Designing a nanobody against the YfcL protein

The site considered here on the YfcL protein posed a mixed chemical problem. Its helices and an adjoining loop set acidic side chains close to aromatic and aliphatic ones, so a nanobody had to cover oily surface while accommodating charged groups that are costly to strip of water. All structures and effects on binding described here were computed, and none was measured at the bench.

The target sequence was: MIIEFEEKLLDLIDAQVVNASSDELFAGGYLRGHISLSAAQCEEEGITELDVLKQRIEQSLEAARSELSPADRAIVAELWQQLAAQA

The starting nanobody was: QWQLVESGGGLVQAGGSLRLSCTASGFTFDIFRIGWYRQTAGNEREWVAFIKDDGITDYADSVEGRFTISRDNAKNTVYLQMNSLKPEDTAVYYCAAFTIDLSDYVVTRYWGQGTPVTVSS

Structure prediction before any mutation:
Amino acid sequence: MIIEFEEKLLDLIDAQVVNASSDELFAGGYLRGHISLSAAQCEEEGITELDVLKQRIEQSLEAARSELSPADRAIVAELWQQLAAQA
Amino acid sequence: QWQLVESGGGLVQAGGSLRLSCTASGFTFDIFRIGWYRQTAGNEREWVAFIKDDGITDYADSVEGRFTISRDNAKNTVYLQMNSLKPEDTAVYYCAAFTIDLSDYVVTRYWGQGTPVTVSS
């Protein structure tokens, strides 16, 4: 379910905070915003498929790519891939 | 209220130098990245340089070796020393800061007003 998947992603991000580097805190906080926005949009539209949610998160990050330096985009992308594999 | 205030822009001839300043005030959160973007008419803002909370710096390929970012924590000020300026460096330069709110871990980006730089050939 979308809600359970979203909660798991946010729990994983929060679990990393205790030992997070500056880069990891930044990436987690940046991703949290994109995850929550995309999940809210899926719920509003009645979408229940996790693959669609994952695609929406990736689209949201791509649409905002100019907000980050290339290095920061790579850190965020790595974190997203890590979280998506675990959820 | 938080503020980012840029200064130091102006007109300079190719090969010249300028030093931009960005003073941050009103921030009680951790600033994770602070740095500079630039924008030419009709284009998206382009990242130029940043300095992290641990002091590590990074630069866009187009400016590496010519620009130096530095920080004076006592003044809450970040500087961009721009040397060997080229006409293609002409842009409005924006200071930007990324912060995190530890109560909800939301990352926010803040912009200054911009300071124009013109490099004449």
């Amino acid at each position: 379910m979308i809600i359970e998947f979203e909660e798991k992603l946010l729990d994983l991000i929060d679990a990393q905070v205790v030992n997070a580097s500056s880069d990891e805190l930044f990436a987690g906080g940046y991703l949290r915003g994109h995850i929550s926005l995309s999940a809210a949009q899926c719920e509003e539209e009645g979408i229940t498929e996790l693959d669609v949610l994952k695609q929406r998160i990736e689209q949201s990050l791509e649409a905002a790519r100019s907000e980050l330096s290339p290095a920061d985009r790579a850190i965020v992308a790595e974190l997203w891939q890590q979280l998506a594999a675990q959820a | 209220q938080w503020q980012l205030v840029e200064s130091g822009g102006g007109l300079v001839q190719a090969g010249g130098s300028l030093r931009l300043s960005c003073t941050a005030s009103g921030f009680t959160f951790d600033i994770f990245r602070i740095g500079w973007y630039r924008q030419t008419a009709g284009n998206e803002r382009e990242w130029v340089a940043f300095i992290k909370d641990d002091g590590i710096t990074d630069y866009a390929d187009s400016v590496e070796g010519r620009f130096t970012i530095s920080r004076d924590n006592a003044k809450n000020t970040v500087y961009l020393q721009m040397n060997s300026l080229k006409p293609e460096d002409t842009a409005v330069y924006y200071c930007a800061a990324f912060t995190i709110d530890l109560s909800d871990y939301v990352v926010t980006r803040y912009w200054g007003q911009g300071t124009p730089v013109t490099v004449s050939s």

Residues are numbered sequentially along each chain, not by an antibody scheme. In the starting model, the binder's first two recognition loops, CDR1 and CDR2, met target residues including D23, F26 and D72. Its third loop, CDR3, reached from target V17 across F26 to E67, while framework residues Y37 and W47 met the target stretch from E67 to P70. Each candidate was made from the incumbent, the best design so far, and compared with it.

The first candidate, R33N+F50N, came out behind in the prediction. In CDR1, R33 had formed salt bridges with target D23 and D72 and rested against F26, while F50 in CDR2 lay against target S69. The variant could not be placed reliably, so its contacts were unknown. Asparagine offers neither arginine's charge nor phenylalanine's broad face, but the pair could not show which loss mattered. The starting design remained the incumbent.

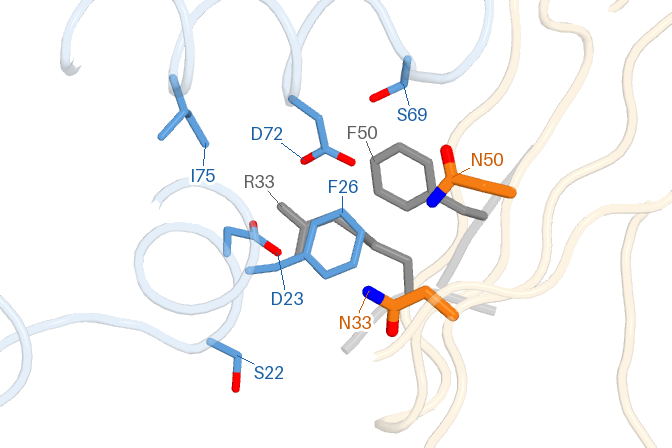
R33N+F50N near target D23, F26, S69 and D72, with old side chains in gray, new ones in orange and target residues in blue. The close-ups each come from a single predicted structure, whose polar contacts are dashed; the discussion ignores those that don't recur across predictions.

With D53S in CDR2, predicted binding was essentially unchanged. The aspartate had made a hydrogen bond to target S22, which the serine only grazed. That bond apparently contributed little, perhaps because water could satisfy the same groups. D53 was kept.

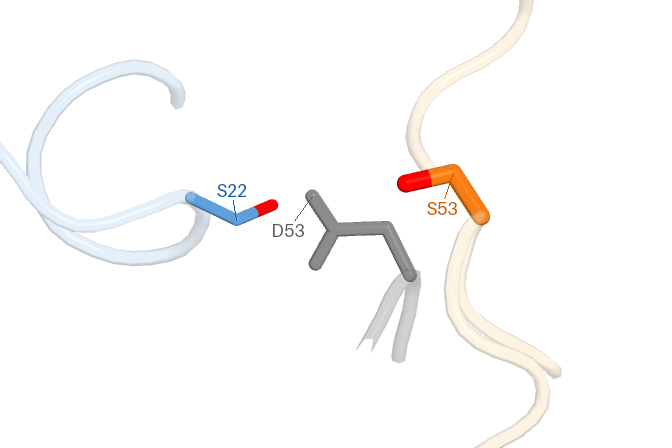
D53S beside target S22.

The candidate carrying R33G was expected to be a much weaker binder. Glycine removed the entire side chain that had linked target D23 and D72 and covered F26, and no dependable bound arrangement emerged. This single mutation showed that R33 mattered in its own right, although lost charge, lost packing and added backbone flexibility could all have contributed.

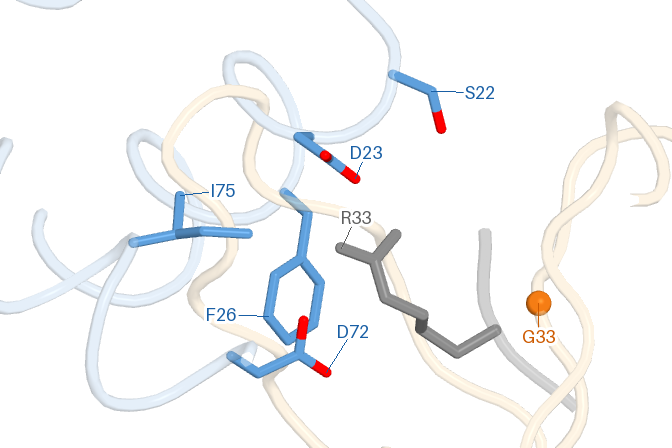
R33G laid onto the incumbent's pose, near target D23, F26 and D72.

F32T, in CDR1, came out ahead in the prediction. The phenylalanine had lain against target L25 and F26, whereas threonine only brushed F26, and binder D53 also lost its hydrogen bond to target S22. These thinner contacts did not explain the gain. Possibly a smaller side chain let the loop or its neighbors settle more comfortably. The candidate became the incumbent.

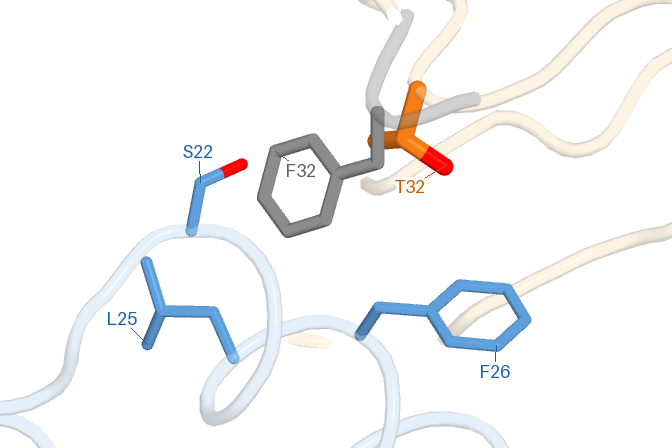
F32T with target S22, L25 and F26.

At the same position, T32W was predicted to be deleterious. In place of threonine's glancing contact with target F26, tryptophan pressed against target S22 and formed a hydrogen bond with it. Meanwhile, binder F98 lost its contact with target Y30. The bulky ring may have shifted the fit elsewhere, consistent with threonine having also outperformed phenylalanine. T32 stayed.

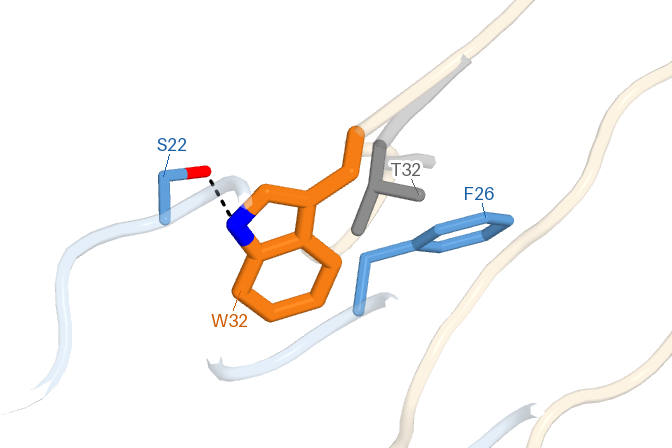
T32W with target S22 and F26.

Predicted binding was sharply reduced by R33Y+R109Y. The mutations removed the charges behind the salt bridges from R33 to target D23 and D72, and from R109 in CDR3 to target E67. Where the tyrosines would sit remained uncertain. The glycine result made position 33 a plausible cause, but the effect of R109Y could not be separated out.

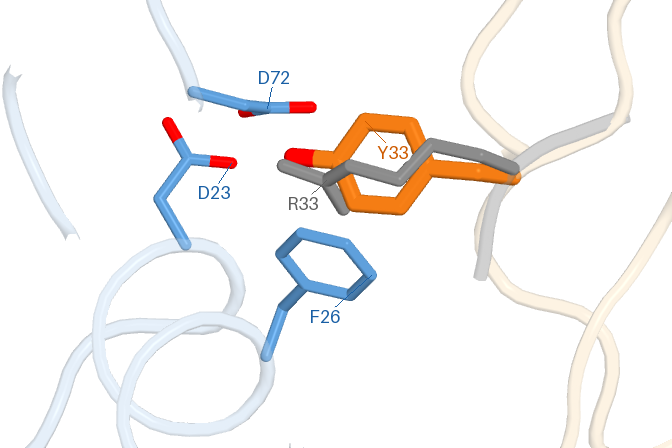
R33Y laid onto the incumbent's pose, beside target D23, F26 and D72.

I100V, in CDR3, came out behind in the prediction. Isoleucine had reached target L25, while valine, one carbon smaller, made no lasting contact with the target. Binder D53 regained its hydrogen bond to target S22 without rescuing the candidate. The cost may have lain in the lost reach or in altered packing within the loop, and the mutation was dropped.

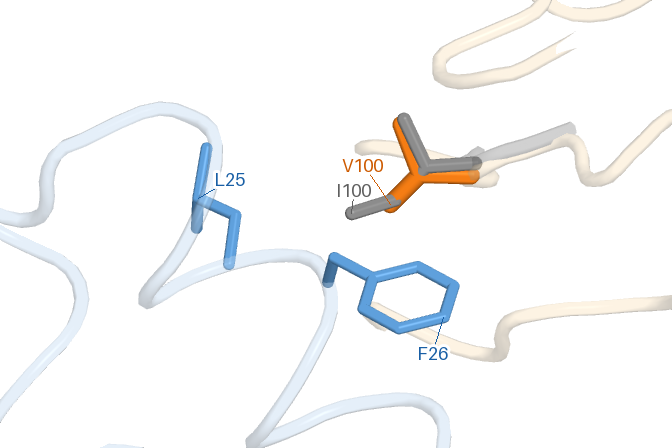
I100V near target L25 and F26.

R33T was predicted to be strongly deleterious. The model gave no trustworthy placement for this variant, so any explanation rested on chemistry. Threonine can form hydrogen bonds, but it is short and uncharged, and probably could not span target D23 and D72 as arginine had.

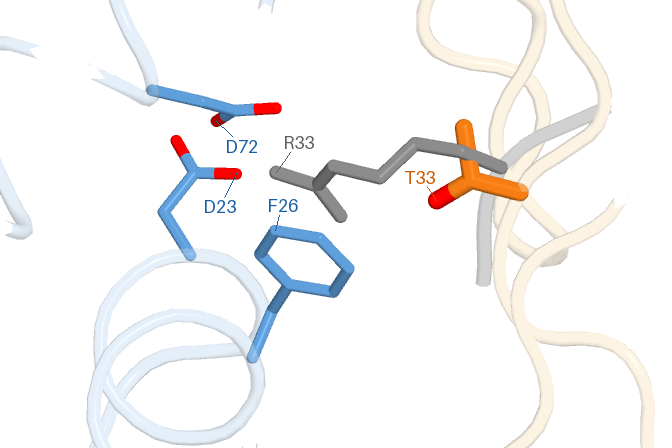
R33T with target D23, F26 and D72.

The CDR3 mutation Y105W was predicted to be about neutral. Tyrosine had touched target V17 and L25. Tryptophan kept these and spread onto target I13, D14, G28, G29 and R32, with a hydrogen bond to the L25 backbone and another from its own backbone to R32. The bond from binder D53 to target S22 also returned. A wider footprint thus brought no clear predicted benefit, for reasons the contacts did not reveal, and Y105 was retained.

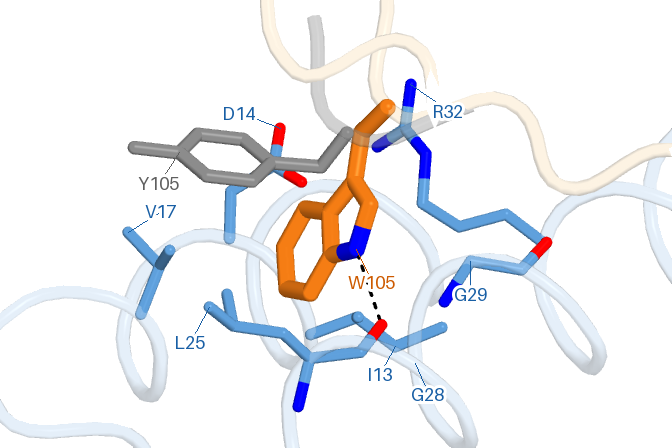
Y105W among target I13, D14, V17, L25, G28, G29 and R32.

R109K left predicted binding about the same. Lysine preserved both the salt bridge and the packing that arginine had made with target E67. Both side chains carry a positive charge at the end of a hydrocarbon stalk, which probably made them interchangeable here. The incumbent did not change.

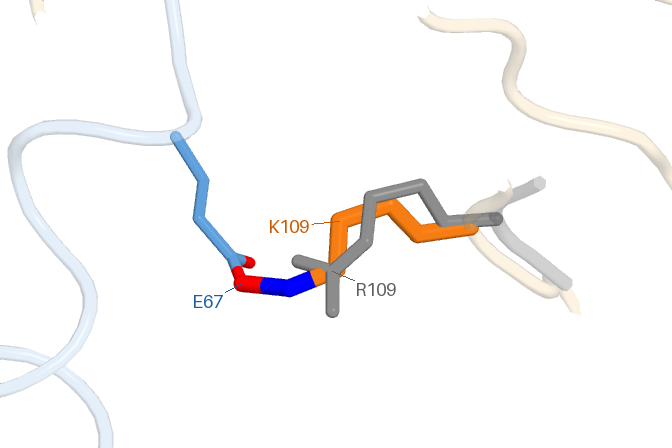
R109K beside target E67.

With R109L, the nanobody was expected to be a stronger binder. Leucine gave up the salt bridge but still rested against target E67. An exposed ion pair often barely repays the cost of shedding water, so the useful part of this contact may have been packing against the glutamate's carbon chain. R109L was carried forward alongside F32T.

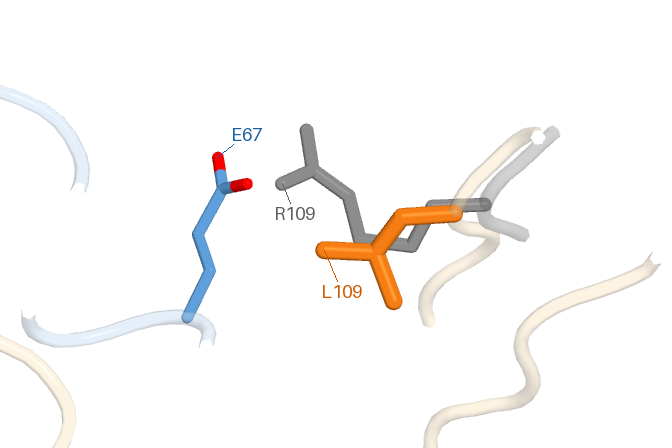
R109L beside target E67.

R33F came out far behind in the prediction. Phenylalanine maintained contact with target F26 but lost the salt bridges to D23 and D72 and the packing against D72. The hydrogen bond from framework E44 to target S66 disappeared too. Covering F26 was evidently insufficient, which suggested that arginine's charge was central to its role, in contrast to position 109.

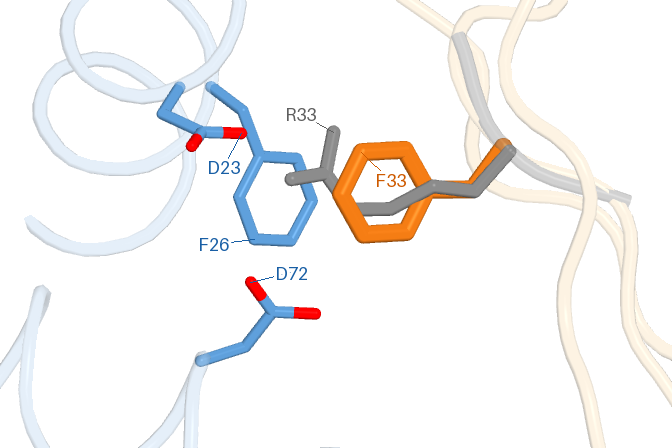
R33F with target D23, F26 and D72.

Predicted binding fell steeply with V107S in CDR3. Valine had nestled against target F26, G29 and Y30. Serine still touched G29 and Y30 and formed hydrogen bonds to the backbones of F26 and Y30, while its own backbone bonded to that of G29. However, both this position and binder T32 stopped packing against target F26. The new polar contacts seemed a poor exchange for a nonpolar side chain between aromatic neighbors, and V107 stayed.

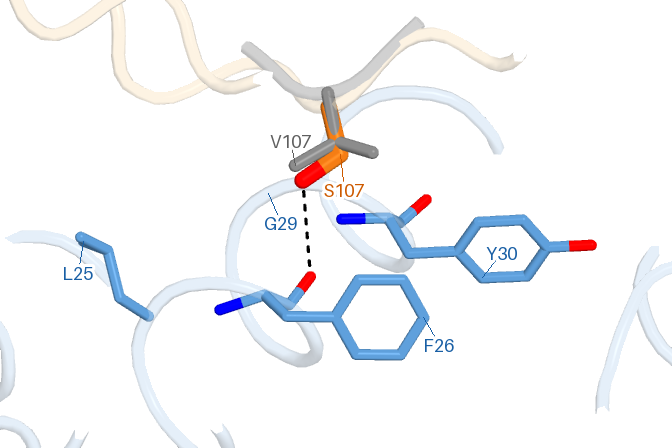
V107S among target L25, F26, G29 and Y30.

The candidate T32W+I100L was expected to be a far weaker binder. Where threonine had met only target F26, tryptophan covered S22, L25 and F26, but leucine failed to hold isoleucine's contact with L25. CDR3 contacts also shifted: binder V106 gained target R32 and G33, and binder V107 gained a backbone hydrogen bond with target G29, while binder Y105 lost target V17 and L25. T32W had already been unfavorable alone and may have displaced the loop, though the size of this loss could not be assigned to either mutation.

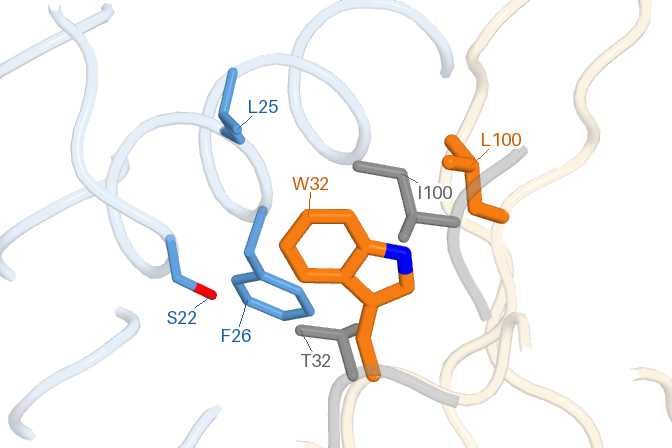
T32W+I100L with target S22, L25 and F26.

V106D, in CDR3, came out roughly level in the prediction. Valine had only skimmed target R32, and aspartate made no persistent contact despite its complementary charge. Position 106 appeared peripheral, and placing opposite charges near each other was not enough to create a salt bridge. The mutation was not kept.

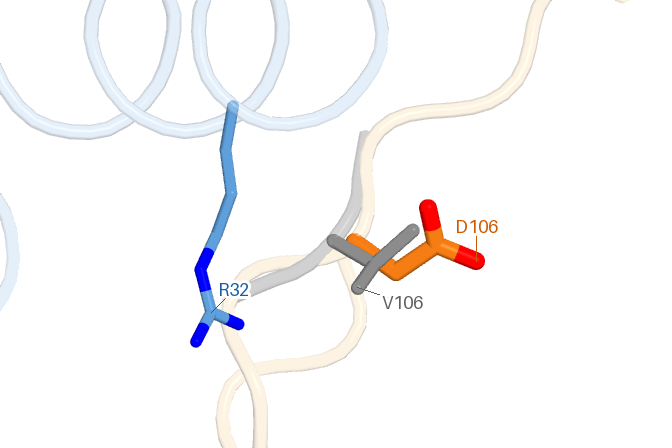
V106D near target R32.

K52T, in CDR2, reduced predicted binding. Lysine had formed a salt bridge with target D23, whereas threonine found no stable partner. Binder T32 also lost target F26, binder R33 lost its packing against target D72, and binder E44 lost its hydrogen bond to target S66. A new backbone bond between binder V107 and target G29 did not compensate. The lysine, which was retained, probably helped seat the nanobody on the acidic patch.

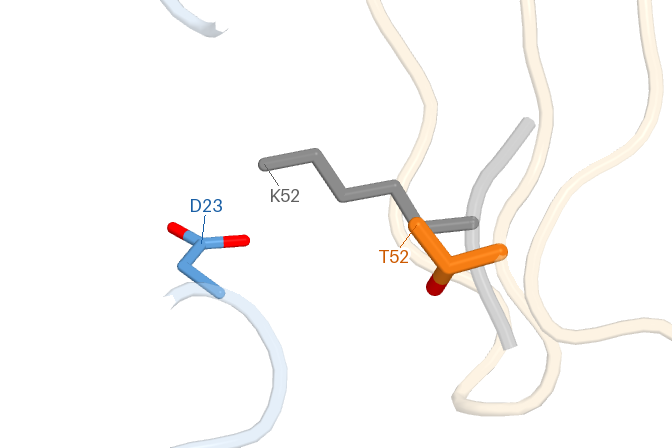
K52T beside target D23.

L109N was predicted to be deleterious. Leucine had lain against target E67, but the similarly sized, polar asparagine made only marginal contact. Together with the arginine and lysine results, this suggested that the position benefited from a stretch of hydrocarbon against E67. L109 remained.

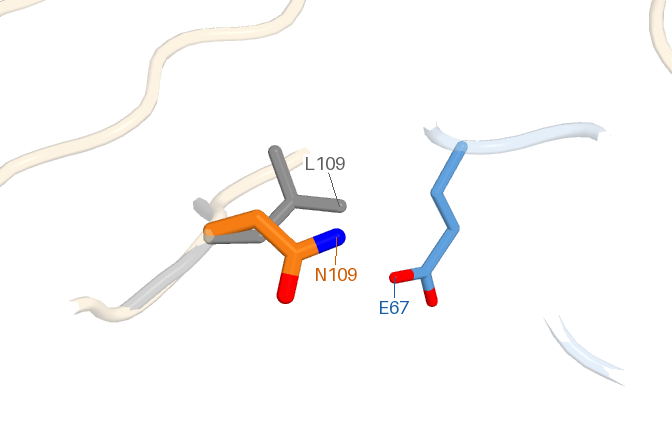
L109N beside target E67.

Predicted binding was improved by F29G+I100L. Binder position 29, in CDR1, had no sustained target contact before or after, and leucine at 100 touched target L25 more lightly than isoleucine had. The gains appeared at binder Y105, which added packing against target I13 and G28 and a hydrogen bond to the L25 backbone. An indirect adjustment of the loops was plausible, but neither mutation had been tested alone, so neither could take the credit. Both entered the incumbent.

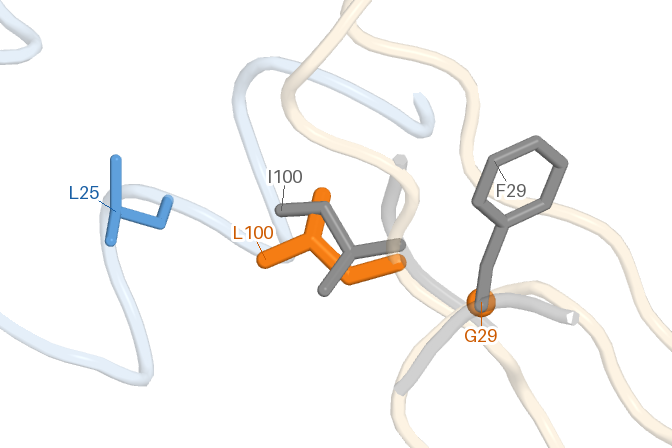
F29G+I100L, shown with target L25.

The CDR3 pair F98V+Y105S came out far behind in the prediction. F98 had contacted target F26, Y30 and L68, of which valine kept only F26. Y105 had stretched across target I13, V17, L25, G28, G29 and R32, with hydrogen bonds to the L25 and G29 backbones, whereas serine merely brushed G29 and R32. Binder L100 gained packing against target L25, but binder E44 lost it with target S66, as did binder F50 with target S69 and D72. Removing both rings probably left too much surface uncovered, though their separate shares were unknown. The incumbent stood.

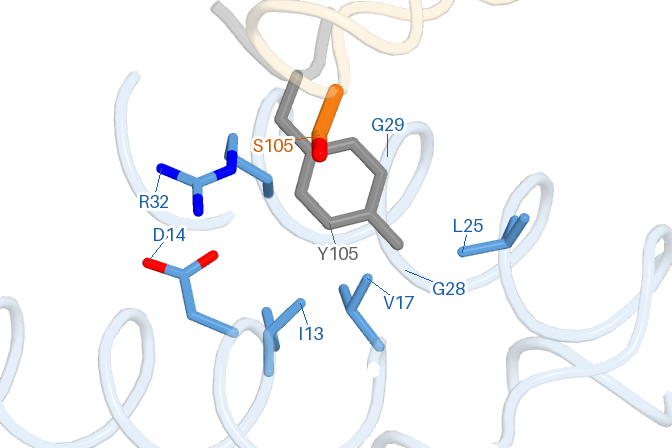
Y105S among target I13, V17, L25, G28, G29 and R32.

The best design overall was F29G+F32T+I100L+R109L. It was expected to be a much stronger binder than the starting nanobody, and its interface was modelled with confidence.

Its sequence was: QWQLVESGGGLVQAGGSLRLSCTASGFTGDITRIGWYRQTAGNEREWVAFIKDDGITDYADSVEGRFTISRDNAKNTVYLQMNSLKPEDTAVYYCAAFTLDLSDYVVTLYWGQGTPVTVSS

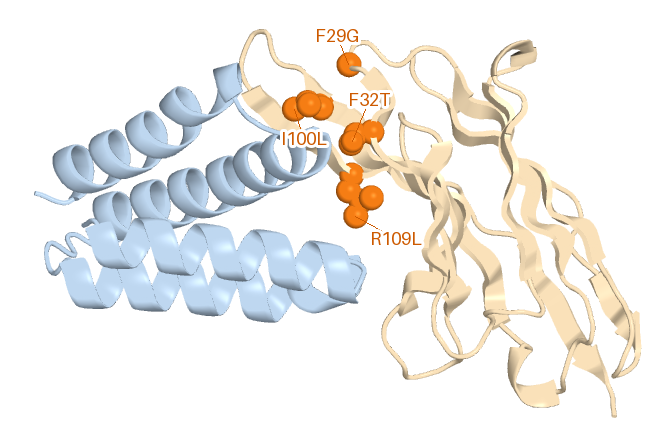
The whole final complex, with the target in pale blue, the binder in pale orange and the side chains that differ from the start as orange spheres.

Against this target, the predictions favored long, positive side chains at the acidic patch: binder R33 between target D23 and D72, supported by binder K52 at D23. Every candidate that replaced R33 fell behind. Next to that patch they favored nonpolar cover, with binder V107 against target F26, G29 and Y30. The aromatic residues F98 and Y105 extended this cover, although they were only removed together, and tryptophan served about as well at 105. Binder Y37, E44, W47 and F50 lined the target stretch from S66 to D72, but none was tested alone.

At the margins, the predictions preferred small threonine to a large ring at binder position 32, and leucine to a charged or short polar residue at 109. They favored G29 with L100 as a pair, and were indifferent to the substitutions tried at 53 and 106. They argued against removing the positive charges facing target D23 and D72, putting serine at 107, shortening 100 to valine, or shrinking both 98 and 105. Extra hydrogen bonds did not improve predicted binding when they came at the expense of nonpolar packing around target F26 and Y30.